User: A tryptophan on a strand of the target, an HTH arsR-type domain-containing protein from Streptomyces, marks the site covered by an 86-residue helical minibinder.

Target: MATPLVRIPIETVSEGLCVPASPGPLIDRDEVELLTVRLKAMADQTRLQILHLIDRSPTGELCVCDLTESLDVAQPTVSRHLKILANAGLLRREQRGTWAWFSIRRDVLQDLGQRAFPRVADSASTCS

Starting binder: GEIMSLEEFKKVFKEKAQEEKETLREMYNENPDDPETLLYVFDYMQSVMVNFLGSKEEYMRVERYHPEEITLDYKKNELLKVIKEN

The predicted pose of the binder on its target:
Amino acid sequence: MATPLVRIPIETVSEGLCVPASPGPLIDRDEVELLTVRLKAMADQTRLQILHLIDRSPTGELCVCDLTESLDVAQPTVSRHLKILANAGLLRREQRGTWAWFSIRRDVLQDLGQRAFPRVADSASTCS
Amino acid sequence: GEIMSLEEFKKVFKEKAQEEKETLREMYNENPDDPETLLYVFDYMQSVMVNFLGSKEEYMRVERYHPEEITLDYKKNELLKVIKEN
Repeated sequence: MATPLVRIPIETVSEGLCVPASPGPLIDRDEVELLTVRLKAMADQTRLQILHLIDRSPTGELCVCDLTESLDVAQPTVSRHLKILANAGLLRREQRGTWAWFSIRRDVLQDLGQRAFPRVADSASTCS
Repeated sequence: GEIMSLEEFKKVFKEKAQEEKETLREMYNENPDDPETLLYVFDYMQSVMVNFLGSKEEYMRVERYHPEEITLDYKKNELLKVIKEN
């Protein structure tokens, strides 16, 4: 009967040593590009107000007409702002007859908030 | 007062689209391969008509009075004509 050869894993070496903290890998290139597109889409006074108005809506959505009426912006630009936000994946557009309705993609905003901003550190893990 | 006639609506819609031709073309050409681009151009044109007619409610009254003629397809086709003419 042949005795199988056993290999001992190496991961048990240096257990008593403090390993210096590594910054870890970069964010994936495609991922950081998407985060950047979304942050740039939000970086505008009017687009922040659009998101605010929709978020405060009792139903979670607003008609394009309500947004135009509420915003103190030249009429040609509201639709451009909505397209910028929708193309970044921050808004959903739904056609109802001849009128468009907009709602926030909340899963996208949650993901952006979790991944685009530095975490507030609540543990000071150091190697010394 | 009186509800705008269908003939007057068609005239006004075409005239307002012509007045906005540069803006409509710029918006369309920002991403012409995206099938949703025309929908946002149309949304802007809706706001132009609301402003002219005085309110969303007045515009909706005209639409309801002529429901088989003032359709999304009619308005989109008229906008495309303006955007694409020489």

How should I read the mutants?

Expert: Every structure and binding outcome here comes from prediction rather than measurement. All mutations are in the binder, and each mutant is compared with the template, the best design so far.

User: Y40 in helix 2 lies against target L82, K83, R93 and F102, with a backbone hydrogen bond to S79. K56 in helix 3 touches target C65 and W99. Would Y40->K with K56->M be expected to mature affinity?

Expert: No, predicted affinity erodes sharply, and the binder has no reliable placement. Lysine probably suits the positive surroundings of target K83 and R93 poorly, though either mutation could be responsible.

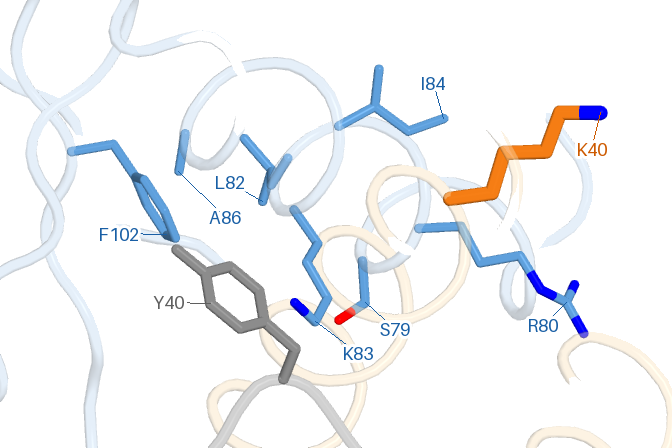
Y40->K on the template's pose near target L82, K83 and F102, with the old side chain gray, the new one orange and target residues blue. The close-ups each come from a single predicted structure, whose polar contacts are dashed; the text goes by what most predictions agree on, which may be fewer bonds.

User: In helix 2, L39 rests on target R93, while D43 forms a salt bridge with that arginine and touches target V64. Would L39->K with D43->R make a stronger or weaker binder?

Expert: Much weaker, by prediction, with no dependable pose. Replacing a salt bridge with positive charges beside an arginine likely causes repulsion.

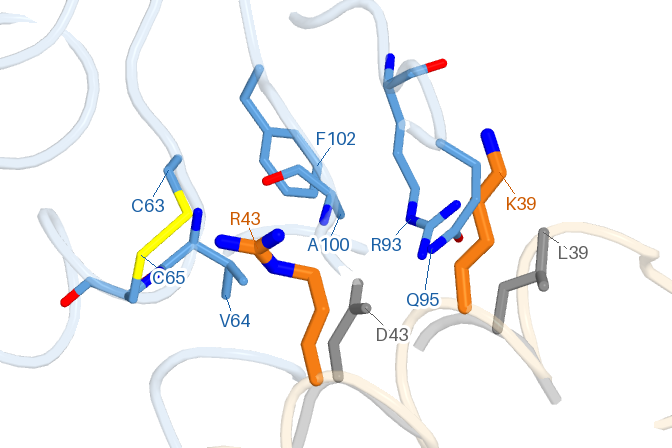
L39->K and D43->R on the template's pose near target V64 and R93.

User: M60 in helix 3 leans on target W99. Does M60->V, together with D43->A at the salt bridge, tighten or loosen the modelled complex?

Expert: It loosens it greatly, leaving the arrangement uncertain. Alanine cannot pair with target R93, and valine may be too short to reach the tryptophan.

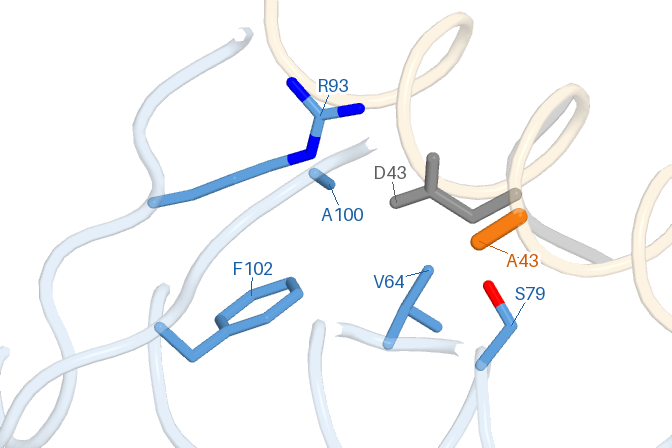
D43->A on the template's pose near target V64 and R93.

User: M27 in helix 1 touches target R80, and Y59 in helix 3 touches target W99. Would M27->L with Y59->L count as affinity-maturing?

Expert: Yes, predicted affinity improves, and this becomes the template. Both leucines keep the earlier partners, and L27 also reaches target P76. Leucine favors helices and may fit these nonpolar surfaces more neatly, but the credit cannot be divided.

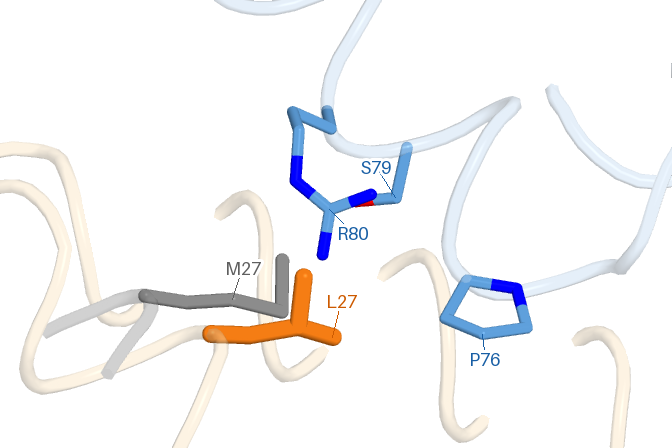
M27->L beside target P76 and R80.

User: V50 in helix 2 and K56 now both touch target C65 and W99, and K56 forms a salt bridge with target D66. Would you expect stronger or weaker binding from V50->I with K56->F?

Expert: Far weaker in the prediction, which settles on no trustworthy pose. Phenylalanine gives up the charge pair, and the bulkier side chains may crowd each other.

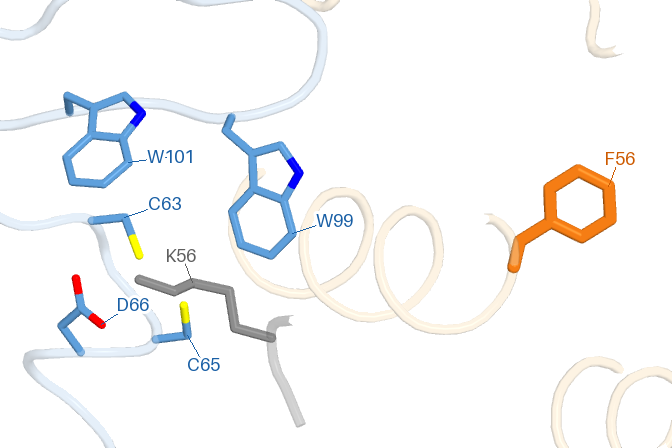
K56->F on the template's pose near target C65, D66 and W99.

User: Y40->I removes the ring lying against target L82 and F102, while L59->Y restores tyrosine beside target W99. Does the modelled complex tighten or loosen?

Expert: It loosens markedly, with no convincing placement. The starting binder docks with Y59, so suspicion falls on isoleucine, which may not fill the space of the Y40 ring.

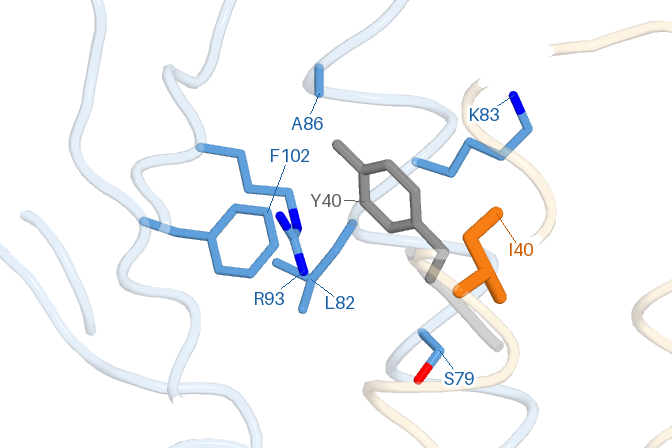
Y40->I beside target L82, K83, R93 and F102.

User: L27 touches target P76 and R80. D34, in the loop after helix 1, pairs with target K83 and hydrogen-bonds to target N87. Would L27->A with D34->Y mature affinity?

Expert: No, computed affinity falls steeply, and the pose is unresolved. The mutant plausibly loses both nonpolar packing and a charge attraction.

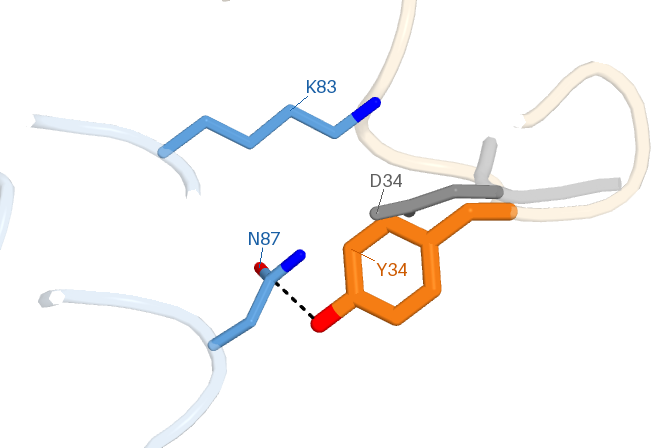
D34->Y beside target K83 and N87.

User: D34->W replaces the same aspartate, and V48->R changes a helix 2 residue that only grazes target Q75. Is that binder stronger or weaker?

Expert: Weaker, as modelled. W34 rests on target K83 and N87, and R48 hydrogen-bonds to target Q75. Target K83 also gains a backbone hydrogen bond with binder L27 and a salt bridge with binder E30. These additions may not repay the loss of the loop's negative charge.

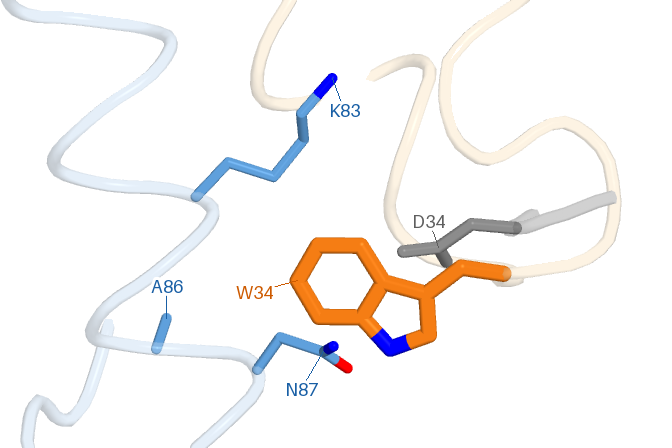
D34->W beside target K83, A86 and N87.

User: D43->Q and K56->I change the partners of target R93 and D66. Do they tighten or loosen the computed complex?

Expert: They loosen it severely, and no clear docking emerges. Glutamine is polar but uncharged and isoleucine is nonpolar, so losing the salt bridges is a likely cause.

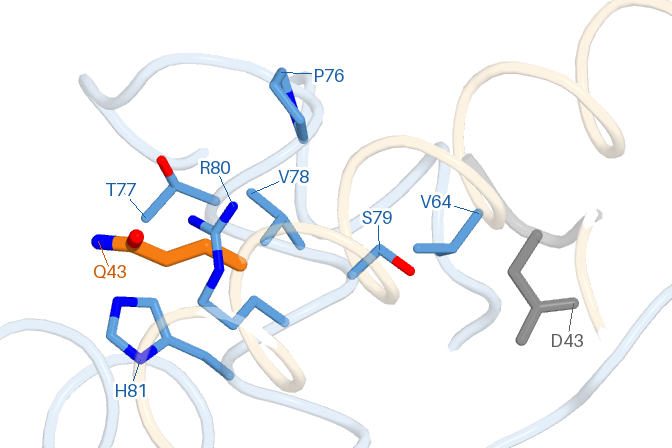
D43->Q on the template's pose near target V64 and S79.

User: Loop residue N31 touches target K83. Would N31->V, with K56->H opposite target D66, be an affinity-maturing change?

Expert: No, expected affinity drops a long way, with no reliable pose. Histidine, shorter and mostly neutral, probably substitutes poorly for lysine, although valine in the loop could also hurt.

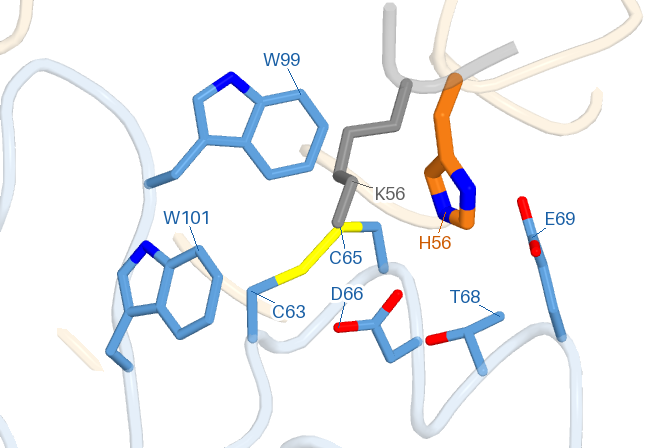
K56->H beside target C65, D66 and W99.

User: Y40->G removes the side chain facing target L82 and F102, and V50->E puts a charge by target C65 and W99. Stronger or weaker?

Expert: Much weaker in the model, which cannot place the binder with confidence. Glycine likely leaves a hollow and destabilizes helix 2, while glutamate may be ill suited to its nonpolar neighbors.

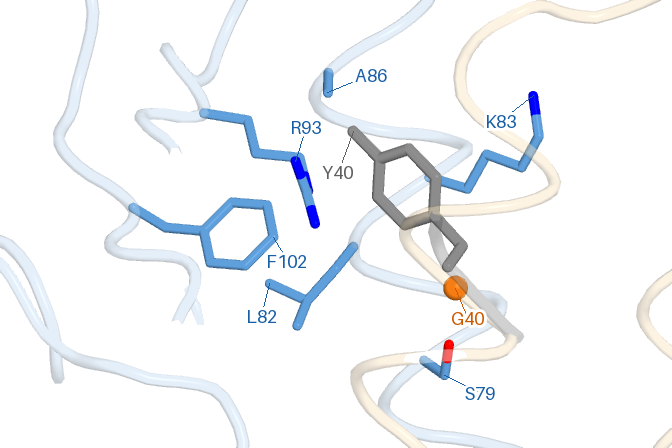
Y40->G on the template's pose near target L82, K83, R93 and F102.

User: F42 in helix 2 and K75 in helix 4 both touch T98 in a target loop. Does F42->V with K75->Y tighten or loosen the complex?

Expert: It tightens the modelled complex greatly, and this mutant becomes the template. V42 only brushes target T98, while Y75 lies against it. Binder Q46 gains a hydrogen bond to that threonine, and binder Q46 and E63 settle against target W99 as V50 leaves it. Moving the aromatic bulk may let the target loop seat better, though neither mutation appears alone.

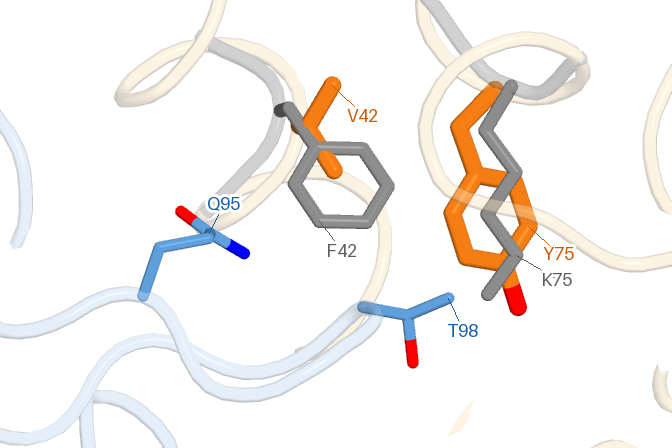
F42->V and K75->Y beside target Q95 and T98.

User: With V42 skimming target T98 and V50 touching target C65, would V42->H plus V50->M mature affinity?

Expert: No, predicted affinity stays about flat, so the template stands. H42 meets target T98 and M50 spans target C65 and W99, but the recently gained Q46 hydrogen bond and E63 packing disappear. The gains and losses may cancel.

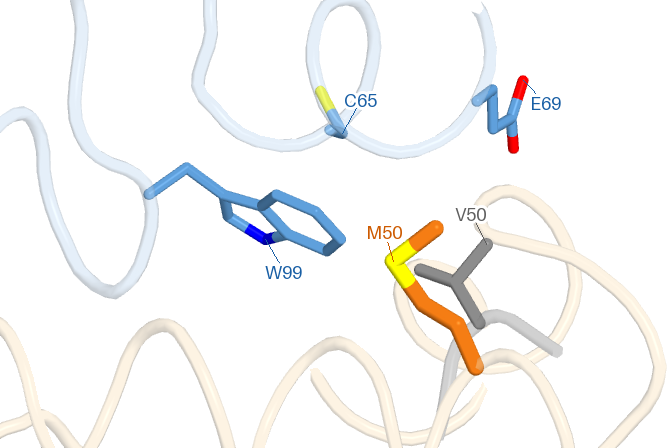
V50->M beside target C65, E69 and W99.

User: S47 in helix 2 lightly contacts target V64, C65, T68 and Q75, and L59 rests on target W99. Would S47->F with L59->G bind more strongly or more weakly?

Expert: More weakly, by prediction. F47 lies against target T68 and A74, but G59 has no lasting contact, and binder L39 loses a backbone hydrogen bond to target R93. Extra packing by binder D34, V50 and E63 apparently cannot compensate, perhaps because glycine also destabilizes helix 3.

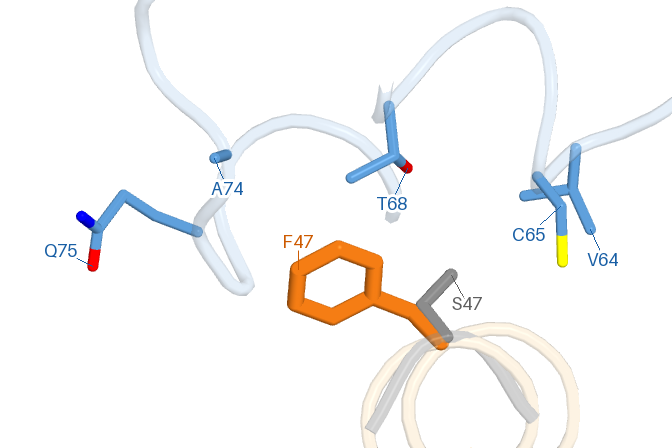
S47->F beside target T68, A74 and Q75.

User: N31 lies against target K83, while D73 in helix 4 has no persistent target contact. Do N31->D and D73->E tighten or loosen the modelled complex?

Expert: They tighten it, and both enter the template. D31 forms a salt bridge with target K83, binder S47 gains a hydrogen bond to target Q75, and E73 still has no steady partner. The added charge pair is the likelier explanation, though it is not isolated.

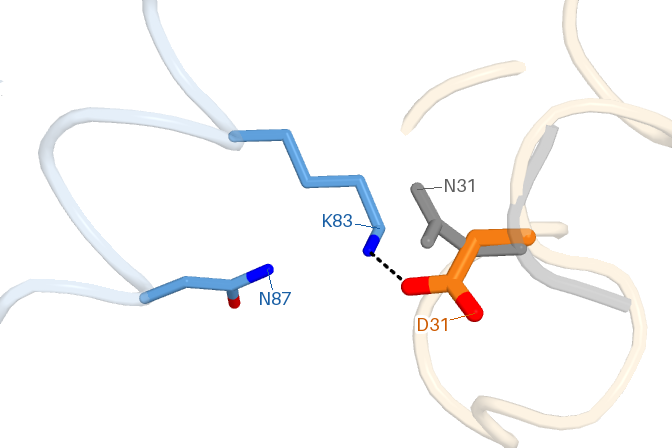
N31->D beside target K83 and N87.

User: E30 in helix 1 forms a salt bridge with target R80. E63 in helix 3 hydrogen-bonds to target T98 and W99. Would E30->R with E63->L improve affinity?

Expert: No, computed affinity erodes heavily, and no credible pose remains. Arginine probably repels target R80, and leucine's side chain cannot supply those hydrogen bonds.

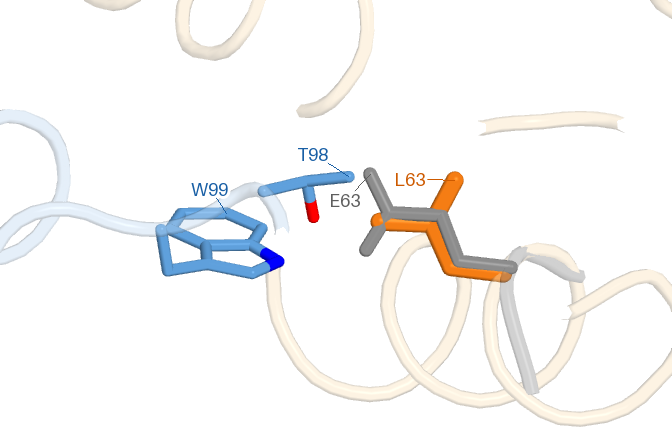
E63->L on the template's pose near target T98 and W99.

User: Y40 still sits among target L82, K83, R93 and F102, and V50 touches target C65. Would you call Y40->R with V50->L stronger or weaker?

Expert: Far weaker, as predicted. R40 keeps only target K83, bringing like charges together, and binder D34 loses its salt bridge there. L50 touches target C65 and E69, and other contacts shift. As in the other Y40 mutants, the missing ring is a plausible cause.

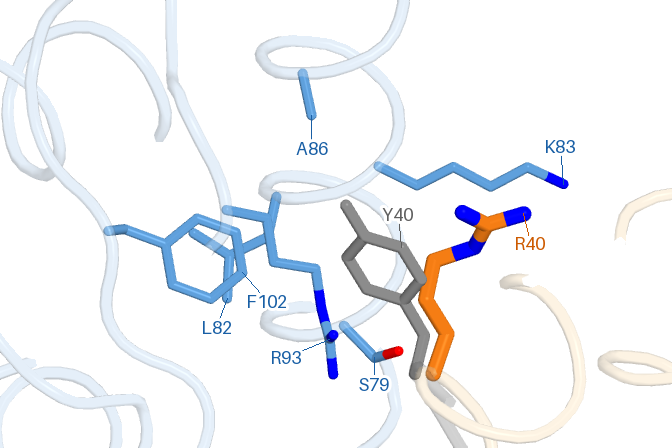
Y40->R beside target L82, K83, R93 and F102.

User: D34 pairs with target K83, and E63 bonds to target T98 and W99. In the model, do D34->Q and E63->N tighten or loosen the complex?

Expert: They loosen it. Q34 trades the salt bridge for a hydrogen bond to target N87, while N63 keeps target T98 but loses W99. The amides seem to lack the charge, and at position 63 the reach, of the acids.

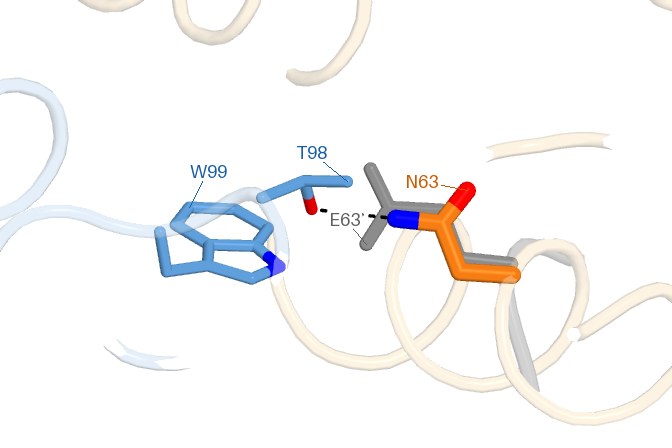
E63->N beside target T98 and W99.

User: V50 contacts target C65, and L72 in helix 4 contacts target Q95. Would V50->M with L72->H mature affinity?

Expert: No, predicted affinity declines. M50 reaches target C65, E69 and W99, and H72 stays on target Q95. Binder K56 shifts from target C63 and W99 to C65 and E69, and binder Q46 loses a hydrogen bond to target T98. Methionine may displace its neighbors, but the other V50->M mutant comes out level, so histidine may contribute.

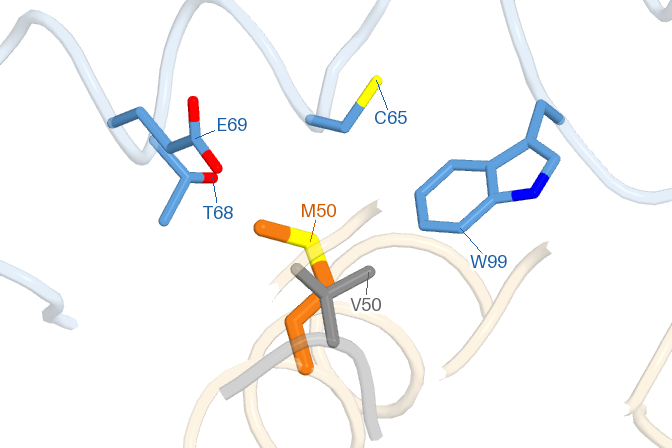
V50->M beside target C65, T68, E69 and W99.

User: Which design ranks highest overall?

Expert: The template carrying M27->L, N31->D, F42->V, Y59->L, D73->E and K75->Y. It is predicted to bind far better than the start, with a confidently modelled interface.

Final binder: GEIMSLEEFKKVFKEKAQEEKETLRELYNEDPDDPETLLYVVDYMQSVMVNFLGSKEELMRVERYHPEEITLEYYKNELLKVIKEN

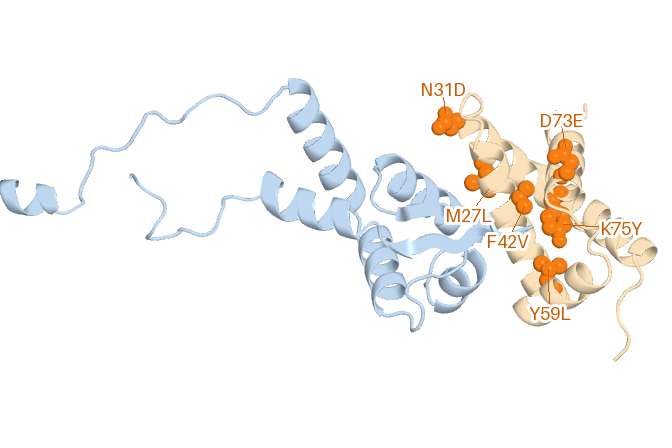
The whole final complex, with the target pale blue, the binder pale orange and side chains that differ from the start as orange spheres.

User: What does this target want from a binder?

Expert: The predictions favor an aromatic ring at binder position 40, against target L82, K83, R93 and F102, with complementary charges across the interface. That means acids at 43 for target R93, at 30 for target R80, and at 31 and 34 for target K83, plus lysine at 56 for target D66.

Around target T98 and W99, they favor hydrogen bonds from binder Q46 and E63, nonpolar packing from L59 and M60, and a small V42 paired with an aromatic Y75. Leucines at 27 and 72 cover target P76 and Q95.

They disfavor positive charges facing the target's basic residues, neutral replacements for the salt bridges, and glycine in the contacting helices, while extra bulk at 50 shows no benefit. Because the mutations come in pairs, each single-position preference remains an inference.